Substitutions in a nanobody against a GntR-family regulator

The target is a GntR-family transcriptional regulator from Methanomicrobiales: MKAYEHHEMLDAAIRLILEEGRITISVTGEEVSISLPRTRRLAEHLGIPHYYVLPHFAAMEKDGLIRRAERVGISTTSKGTDAIVSIIDQRYAGIFSERFPKKIIDLLREPPR

The starting nanobody, numbered sequentially along its chain: QVQLQESGGGLVQPGGSLRLSCAASGFTIRYHTMSWVRQAPGEGREWVSSISGRLGNIYYADSVKGRFTIARDNVKNTLYLLMDSLKSDDTAVYYCAREHHFKPGFDSWGQGTQVTVSS

Backbone model:
């Protein structure tokens, strides 16, 4: 059974966001959070059993990359957004700019004042 | 390839000031927690100051608070440490370090720059 590293799981979430062409961002003060795909949808996309994804999300939550909020679902912490934006910048910058307006990309890169 | 290159160290009298620079390449510093860490002769490494990723939250060790200022220039991709009111205890090699996104600790270090405070 393959273990996923945090960066691999986040990379998969980014690919699903790109494939679906939808990104949900929440702004609270200076904090920018990205809503992650639901774990069942991510498991379906990866072609693996849902129970295989759950421990990786739990580990990411324990390590402070994501948080669970009632009625909102799973979103990134500030640390998780930093990690995702770093992955996007390194691997997906071109395709992200094709799929999303520049102001969305800029918001992810710089917190609002 | 990730690289960090410190500069700006030197010999200075007590009460003096220095500005250290850390030029980063191969990654964008604004998405990472960046730190200054120092090592005096015969001592372990001592964390000095950090600035968090996109939010830019700033932290200082008690021993330098009020005297040192961490800053960064995201356009130049450069981290700074402005050191004022220097004391002999500040004599050390100063390192720039990048925090790992996914686990504790640092995944990249510069070569260090020597700061010597003596009369």
């Amino acid at each position: 059974m393959k273990a996923y590293e945090h960066h691999e799981m986040l990379d998969a979430a980014i690919r699903l966001i790109l494939e679906e062409g939808r990104i949900t961002i929440s702004v609270t003060g200076e904090e920018v959070s990205i809503s992650l795909p639901r774990t069942r949808r991510l498991a379906e996309h990866l072609g693996i059993p849902h129970y295989y994804v759950l421990p990786h999300f739990a580990a990411m939550e324990k390590d402070g990359l994501i948080r669970r909020a009632e009625r909102v679902g799973i979103s990134t912490t500030s640390k998780g957004t930093d990690a995702i934006v770093s992955i996007i910048d390194q691997r997906y910058a071109g395709i992200f700019s094709e799929r999303f307006p520049k102001k969305i990309i800029d918001l992810l890169r710089e917190p609002p004042r | 390839q990730v690289q960090l290159q410190e500069s700006g160290g030197g010999l200075v009298q007590p009460g003096g000031s220095l500005r250290l620079s850390c030029a980063a390449s191969g990654f964008t510093i604004r998405y990472h927690t960046m730190s200054w860490v120092r090592q005096a002769p015969g001592e372990g490494r001592e964390w000095v100051s950090s600035i968090s990723g996109r939010l830019g939250n700033i932290y200082y060790a008690d021993s330098v608070k009020g005297r040192f200022t961490i800053a960064r220039d995201n356009v130049k991709n450069t981290l700074y440490l402005l050191m004022d009111s220097l004391k002999s205890d500040d004599t050390a090699v100063y390192y720039c370090a990048r925090e790992h996104h996914f686990k504790p600790g640092f995944d990249s270090w510069g070569q260090g720059t020597q700061v010597t405070v003596s009369s």

All structures and binding effects here are predictions from modelled interfaces, not measurements.

The first design carries G26→S/G53→R/R54→K and is predicted to bind far more weakly than the starting nanobody, which remains the running best. Originally, binder R54 lies against target T81 and D82, holding D82 through a salt bridge and a backbone hydrogen bond. Binder G26 and G53 only graze target Q90 and D82, respectively. The variant has no reliable binding pose. Crowding beside D82 is a possible cause, but the substitutions cannot be judged separately.

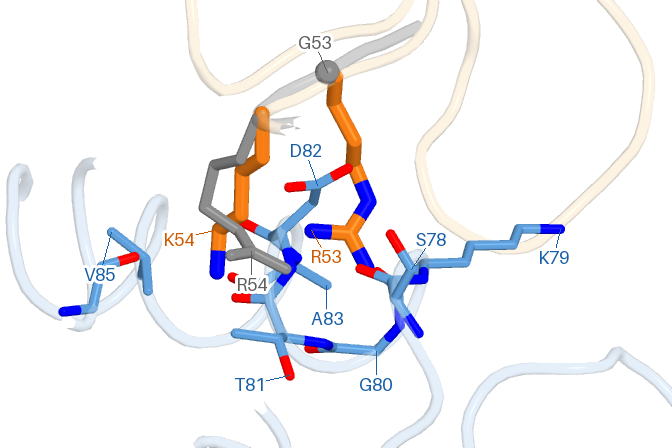
R54→K and G53→R are overlaid on the earlier pose, with old side chains in gray, new ones in orange and target residues, including T81 and D82, in blue. The close-ups each come from a single predicted structure, whose polar contacts are dashed; some don't hold up in repeat predictions, and the text doesn't count them.

According to the prediction, Y31→I makes the binder much worse at holding the target. The tyrosine rests against target V85, S86, D89 and R109, whereas the isoleucine variant cannot be placed with confidence. A short, β-branched side chain probably cannot cover this patch as a flat ring does.

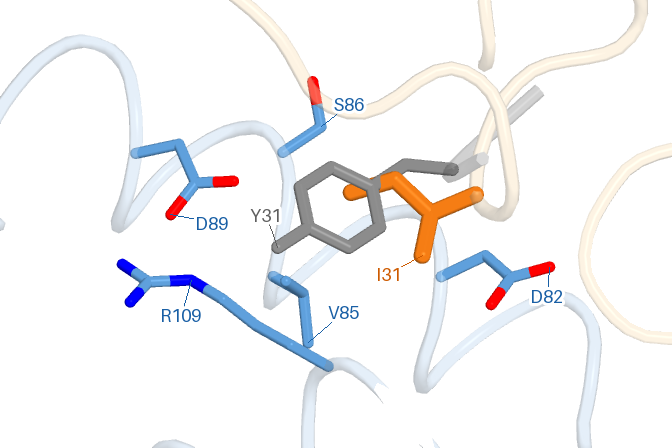
Y31→I is shown with target V85, S86, D89 and R109.

Predicted binding strength for Y31→T/R54→K is far lower than for the running best. The design removes both the ring beside target V85 and the arginine paired with target D82, and no dependable pose emerges. Since isoleucine at binder position 31 is damaging alone, the similarly branched threonine may be enough to explain the loss.

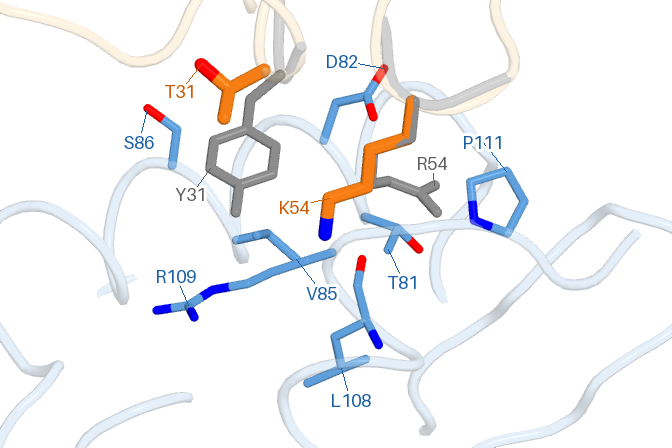
Y31→T and R54→K are overlaid on the earlier pose near target D82, V85 and S86.

There is reason to expect that R30→K makes binding weaker. Binder R30 forms a salt bridge with target E110. Lysine keeps that bridge and adds a hydrogen bond to the backbone of target R109, so the contacts do not explain the decline.

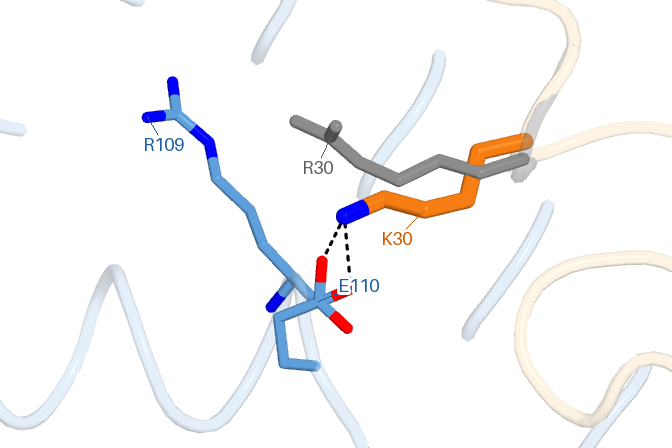
R30→K is shown with target R109 and E110.

With Y31→L/R54→N included, the binder is expected to underperform the running best. Leucine still touches target V85 and S86 but misses D89 and R109. Asparagine hydrogen-bonds to target D82 and the R109 backbone and touches P111, but, being neutral, gives up the salt bridge. Binder T28 also loses its hydrogen bond to target D89, and binder L55 leaves target P111. The new contacts apparently do not repay these losses.

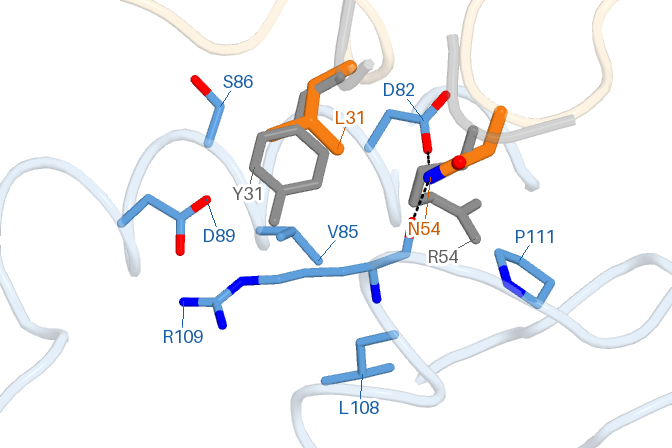
Y31→L and R54→N are shown with target D82, V85, S86, R109 and P111.

In comparison to the running best, the binder carrying Y31→W/H32→K/L55→Y shows a large loss of predicted affinity. Before the change, binder Y31 covers the patch around target V85, binder H32 brushes target S86, and binder L55 meets target E30, S78 and P111. Afterwards the pose is uncertain. Either larger side chain might fit poorly, or the added charge might be unwelcome.

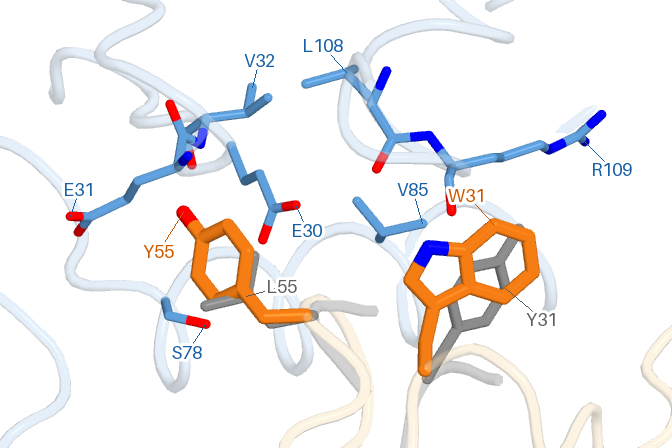
Y31→W and L55→Y are overlaid on the earlier pose near target E30, S78, V85 and R109.

Set against the running best, L55→I/H100→D is predicted to bind more strongly. Isoleucine keeps only the target P111 contact from leucine's set, and binder position 100 has no persistent target contact before or after. Elsewhere, binder R54 gains target V85 while binder F102 loses target L10. These changes offer no clear reason for the gain, which could come from either substitution. Both are carried forward.

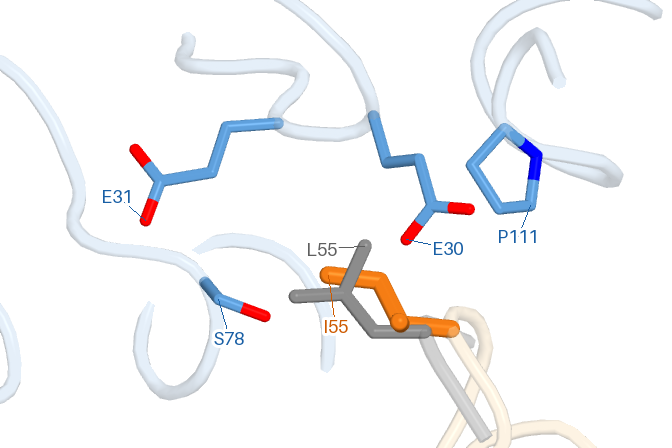
L55→I is shown with target E30, S78 and P111.

According to the prediction, F27→H/I55→H/F102→Y makes the binder about as good at holding the target as before. Binder H27 turns a marginal contact with target Q90 into a hydrogen bond, and binder H55 adds contact with target E30 and a hydrogen bond to S78. Binder Y102 keeps target H6, H7 and A83 and regains L10. However, the hydrogen bonds from binder T28 and H32 to target D89 and S86 disappear. Gains and losses may cancel, and the substitutions are not kept.

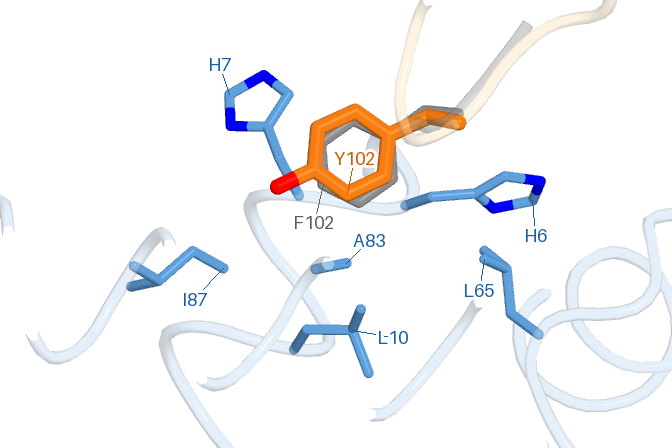
F102→Y is shown with target H6, H7, L10 and A83.

Modelled binding strength for Y31→L/H32→Y/F102→P is far below that of the running best. The design replaces the ring beside target V85, the histidine bonded to target S86, and the ring against target H6, H7 and A83. No convincing pose remains. Losing both aromatic contacts is a plausible cause, and proline may also distort the binder's CDR3 loop.

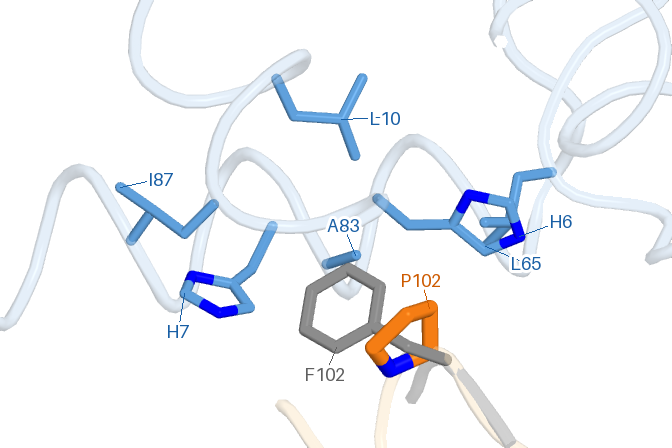
F102→P is overlaid on the earlier pose near target H6, H7 and A83.

T28→Y is expected to make binding much weaker. The threonine hydrogen-bonds to target D89, which tyrosine hardly reaches. Binder Y31 picks up a bond to D89, but binder H32 loses its bond to target S86 and binder R54 leaves target V85. An earlier design loses the same two hydrogen bonds at no net cost, so the bulk of tyrosine may be part of the problem.

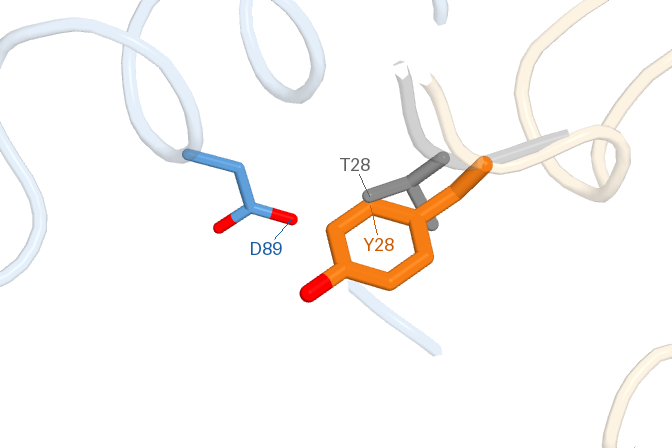
T28→Y is shown with target D89.

With R54→H, the binder is predicted to fall behind the running best. Histidine touches target S78, T81, D82 and P111 and hydrogen-bonds to D82, but the salt bridge is gone. Binder T28 also loses its bond to target D89, and binder Y31 no longer rests on target S86 and D89. A long, positively charged side chain seems to suit this acidic site better than a short, mostly neutral ring.

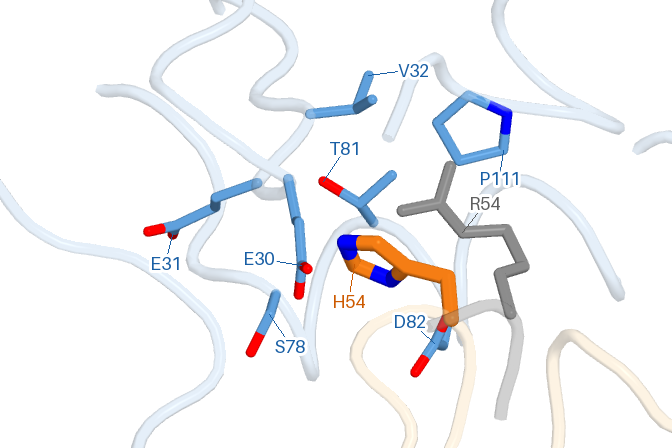
R54→H is shown with target S78, T81, D82 and P111.

Compared with the running best, the binder carrying Y31→F/S52→T/F106→Y shows a gain in predicted affinity. Phenylalanine preserves the contacts with target V85, S86, D89 and R109, suggesting that the ring matters and the hydroxyl is dispensable. Binder positions 52 and 106 make no lasting target contact in either form, while binder R54 gains target P111. Indirect effects on loop shape are possible, and no single substitution can take the credit. All three are carried forward.

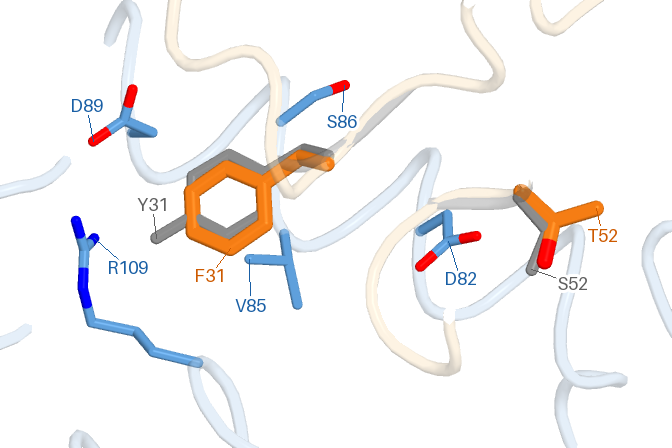
Y31→F and S52→T are shown with target V85, S86, D89 and R109.

Against this new running best, F102→V is computed to bind far more weakly. Phenylalanine lies against target H6, H7 and A83, spanning two helical segments. Valine keeps H6 and finds target L65 but loses H7 and A83, and binder R54 slips from target P111. Valine is hydrophobic too, so the site probably needs the reach and breadth of a ring.

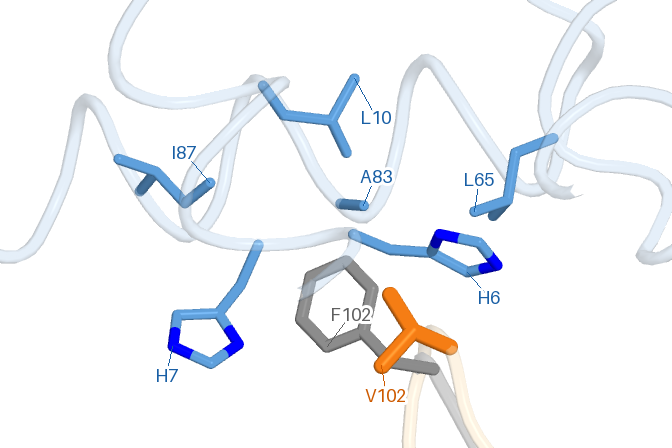
F102→V is shown with target H6, H7, L65 and A83.

According to the prediction, T28→N/I55→K/H101→E leaves the binder much less able to hold the target. In the running best, binder T28 bonds to target D89 and binder I55 makes only glancing contacts, while binder H101 touches target D82 and A83 and hydrogen-bonds to S86. The variant has no trustworthy pose. Repulsion between the new glutamate and target D82 is a reasonable suspicion, though this design does not isolate it.

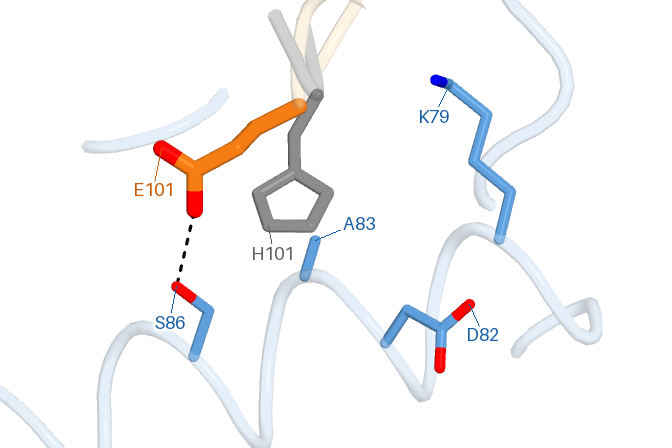
H101→E is shown with target K79, D82, A83 and S86.

Computed binding strength for R30→F/R54→P is far lower than for the running best. The arginines that pair with target E110 and D82 are both removed, and the binder cannot be positioned reliably. Proline also lacks an amide hydrogen and restricts the main chain, so it may disrupt the backbone hydrogen bond between binder position 54 and target D82.

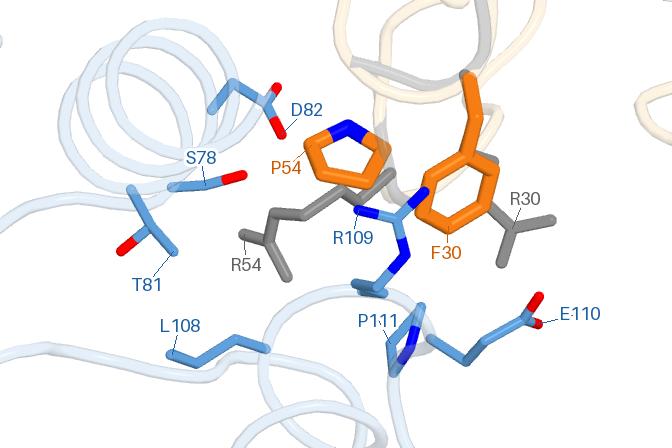
R30→F and R54→P are overlaid on the earlier pose near target D82, E110 and P111.

There is reason to expect that I55→Y/H101→K greatly weakens binding. Locally the contacts look attractive: tyrosine meets target P111, and lysine forms a salt bridge with target D82 while keeping the bond to S86. Yet the whole pose shifts. Binder E99 and D100 engage target K79, while binder F31 leaves target V85 and S86 and binder T28 loses target D89. The disturbance to the CDR1 loop probably outweighs the new salt bridges.

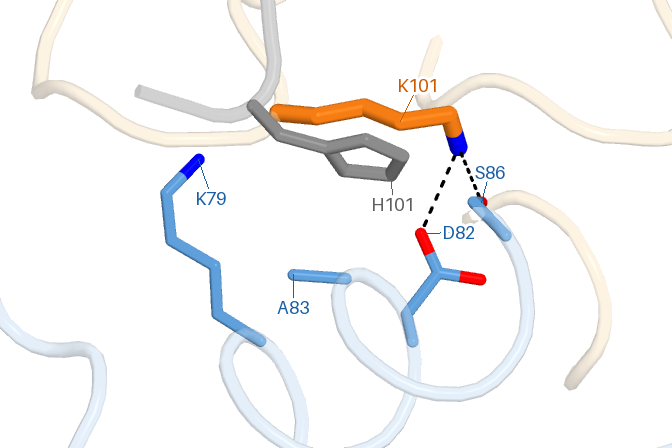
H101→K is shown with target K79, D82, A83 and S86.

With T28→S/F31→Y/R54→Y included, the binder is expected to underperform the running best. Binder Y54 spreads over target V32, T81, V85, L108, E110 and P111 and bonds to the L107 backbone, but cannot form the D82 salt bridge. Binder S28 loses the bond to target D89, binder Y31 lacks the contact with target R109, and binder R30 parts from target E110. Broader packing at position 54 apparently does not offset the combined losses.

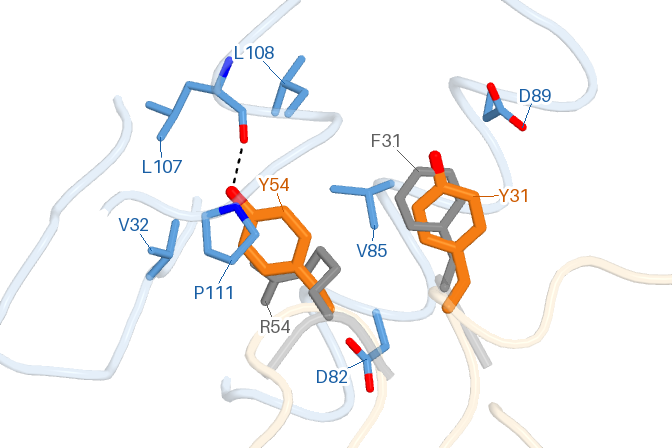
F31→Y and R54→Y are shown with target V32, D82, V85, D89 and L107.

Relative to the running best, the binder carrying F31→V shows a large drop in predicted affinity. Valine retains target V85 and S86 but falls short of D89 and R109, and binder T28 loses its bond to D89. As with isoleucine, a compact branched side chain seems unable to stand in for the ring.

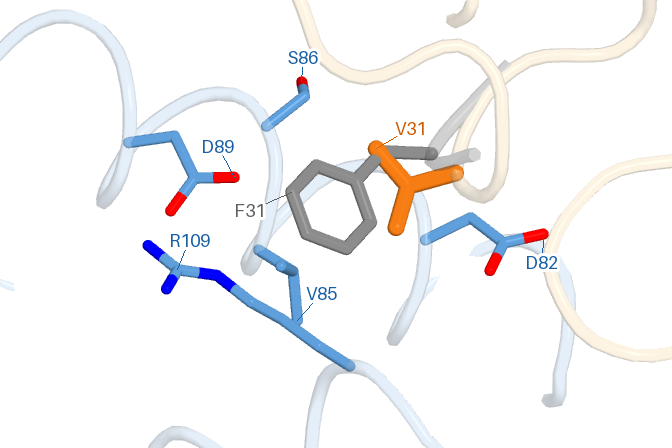
F31→V is shown with target V85, S86, D89 and R109.

Set against the running best, R30→S is predicted to bind more strongly. Serine gives up the salt bridge to target E110 and makes no stable target contact, while binder F102 gains target L10 and L65. Lysine keeps that bridge and does worse, so the charge pair appears unnecessary. A small residue may let the binder settle more favorably elsewhere. The substitution is kept.

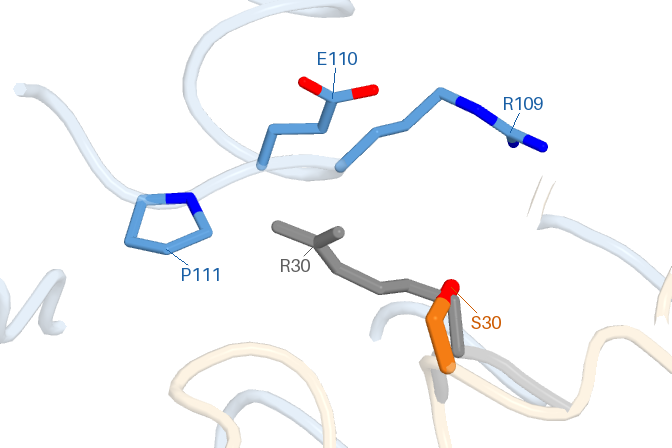
R30→S is shown with target R109, E110 and P111.

The best design overall combines R30→S/Y31→F/S52→T/L55→I/H100→D/F106→Y. Its interface is modelled with confidence, and it is predicted to bind far better than the starting nanobody.

Its sequence is: QVQLQESGGGLVQPGGSLRLSCAASGFTISFHTMSWVRQAPGEGREWVSSITGRIGNIYYADSVKGRFTIARDNVKNTLYLLMDSLKSDDTAVYYCAREDHFKPGYDSWGQGTQVTVSS

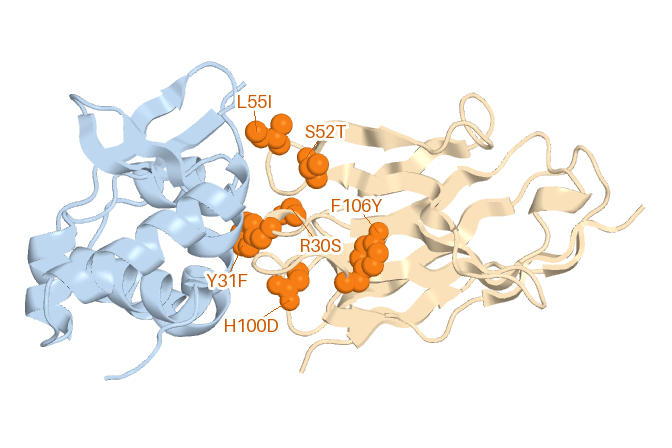
The whole final complex is shown with the target in pale blue, the binder in pale orange and the side chains that differ from the start as orange spheres.

The predictions favor a binder that grips the target helix around D82 to Q90 with all three CDR loops. Binder position 31 needs a ring, phenylalanine or tyrosine, across target V85, S86, D89 and R109. Binder position 102 favors phenylalanine against target H6, H7, L10, L65 and A83, with tyrosine tolerated in one combination. At binder position 54, arginine is preferred, combining packing with a salt bridge and a backbone hydrogen bond to target D82.

Around these anchors, the best design keeps binder G26, T28 and H32 hydrogen-bonded to target Q90, D89 and S86, respectively, and binder H101 against target D82 and A83. Serine is favored over arginine or lysine at binder position 30. The predictions argue most directly against β-branched residues at binder positions 31 and 102, tyrosine at 28 and histidine at 54. Proline in the contacting loops and charged replacements for binder H101 also fare poorly, though only in combinations. Extra salt bridges or hydrogen bonds are no assurance of stronger predicted binding, especially when they come at the expense of the aromatic contacts.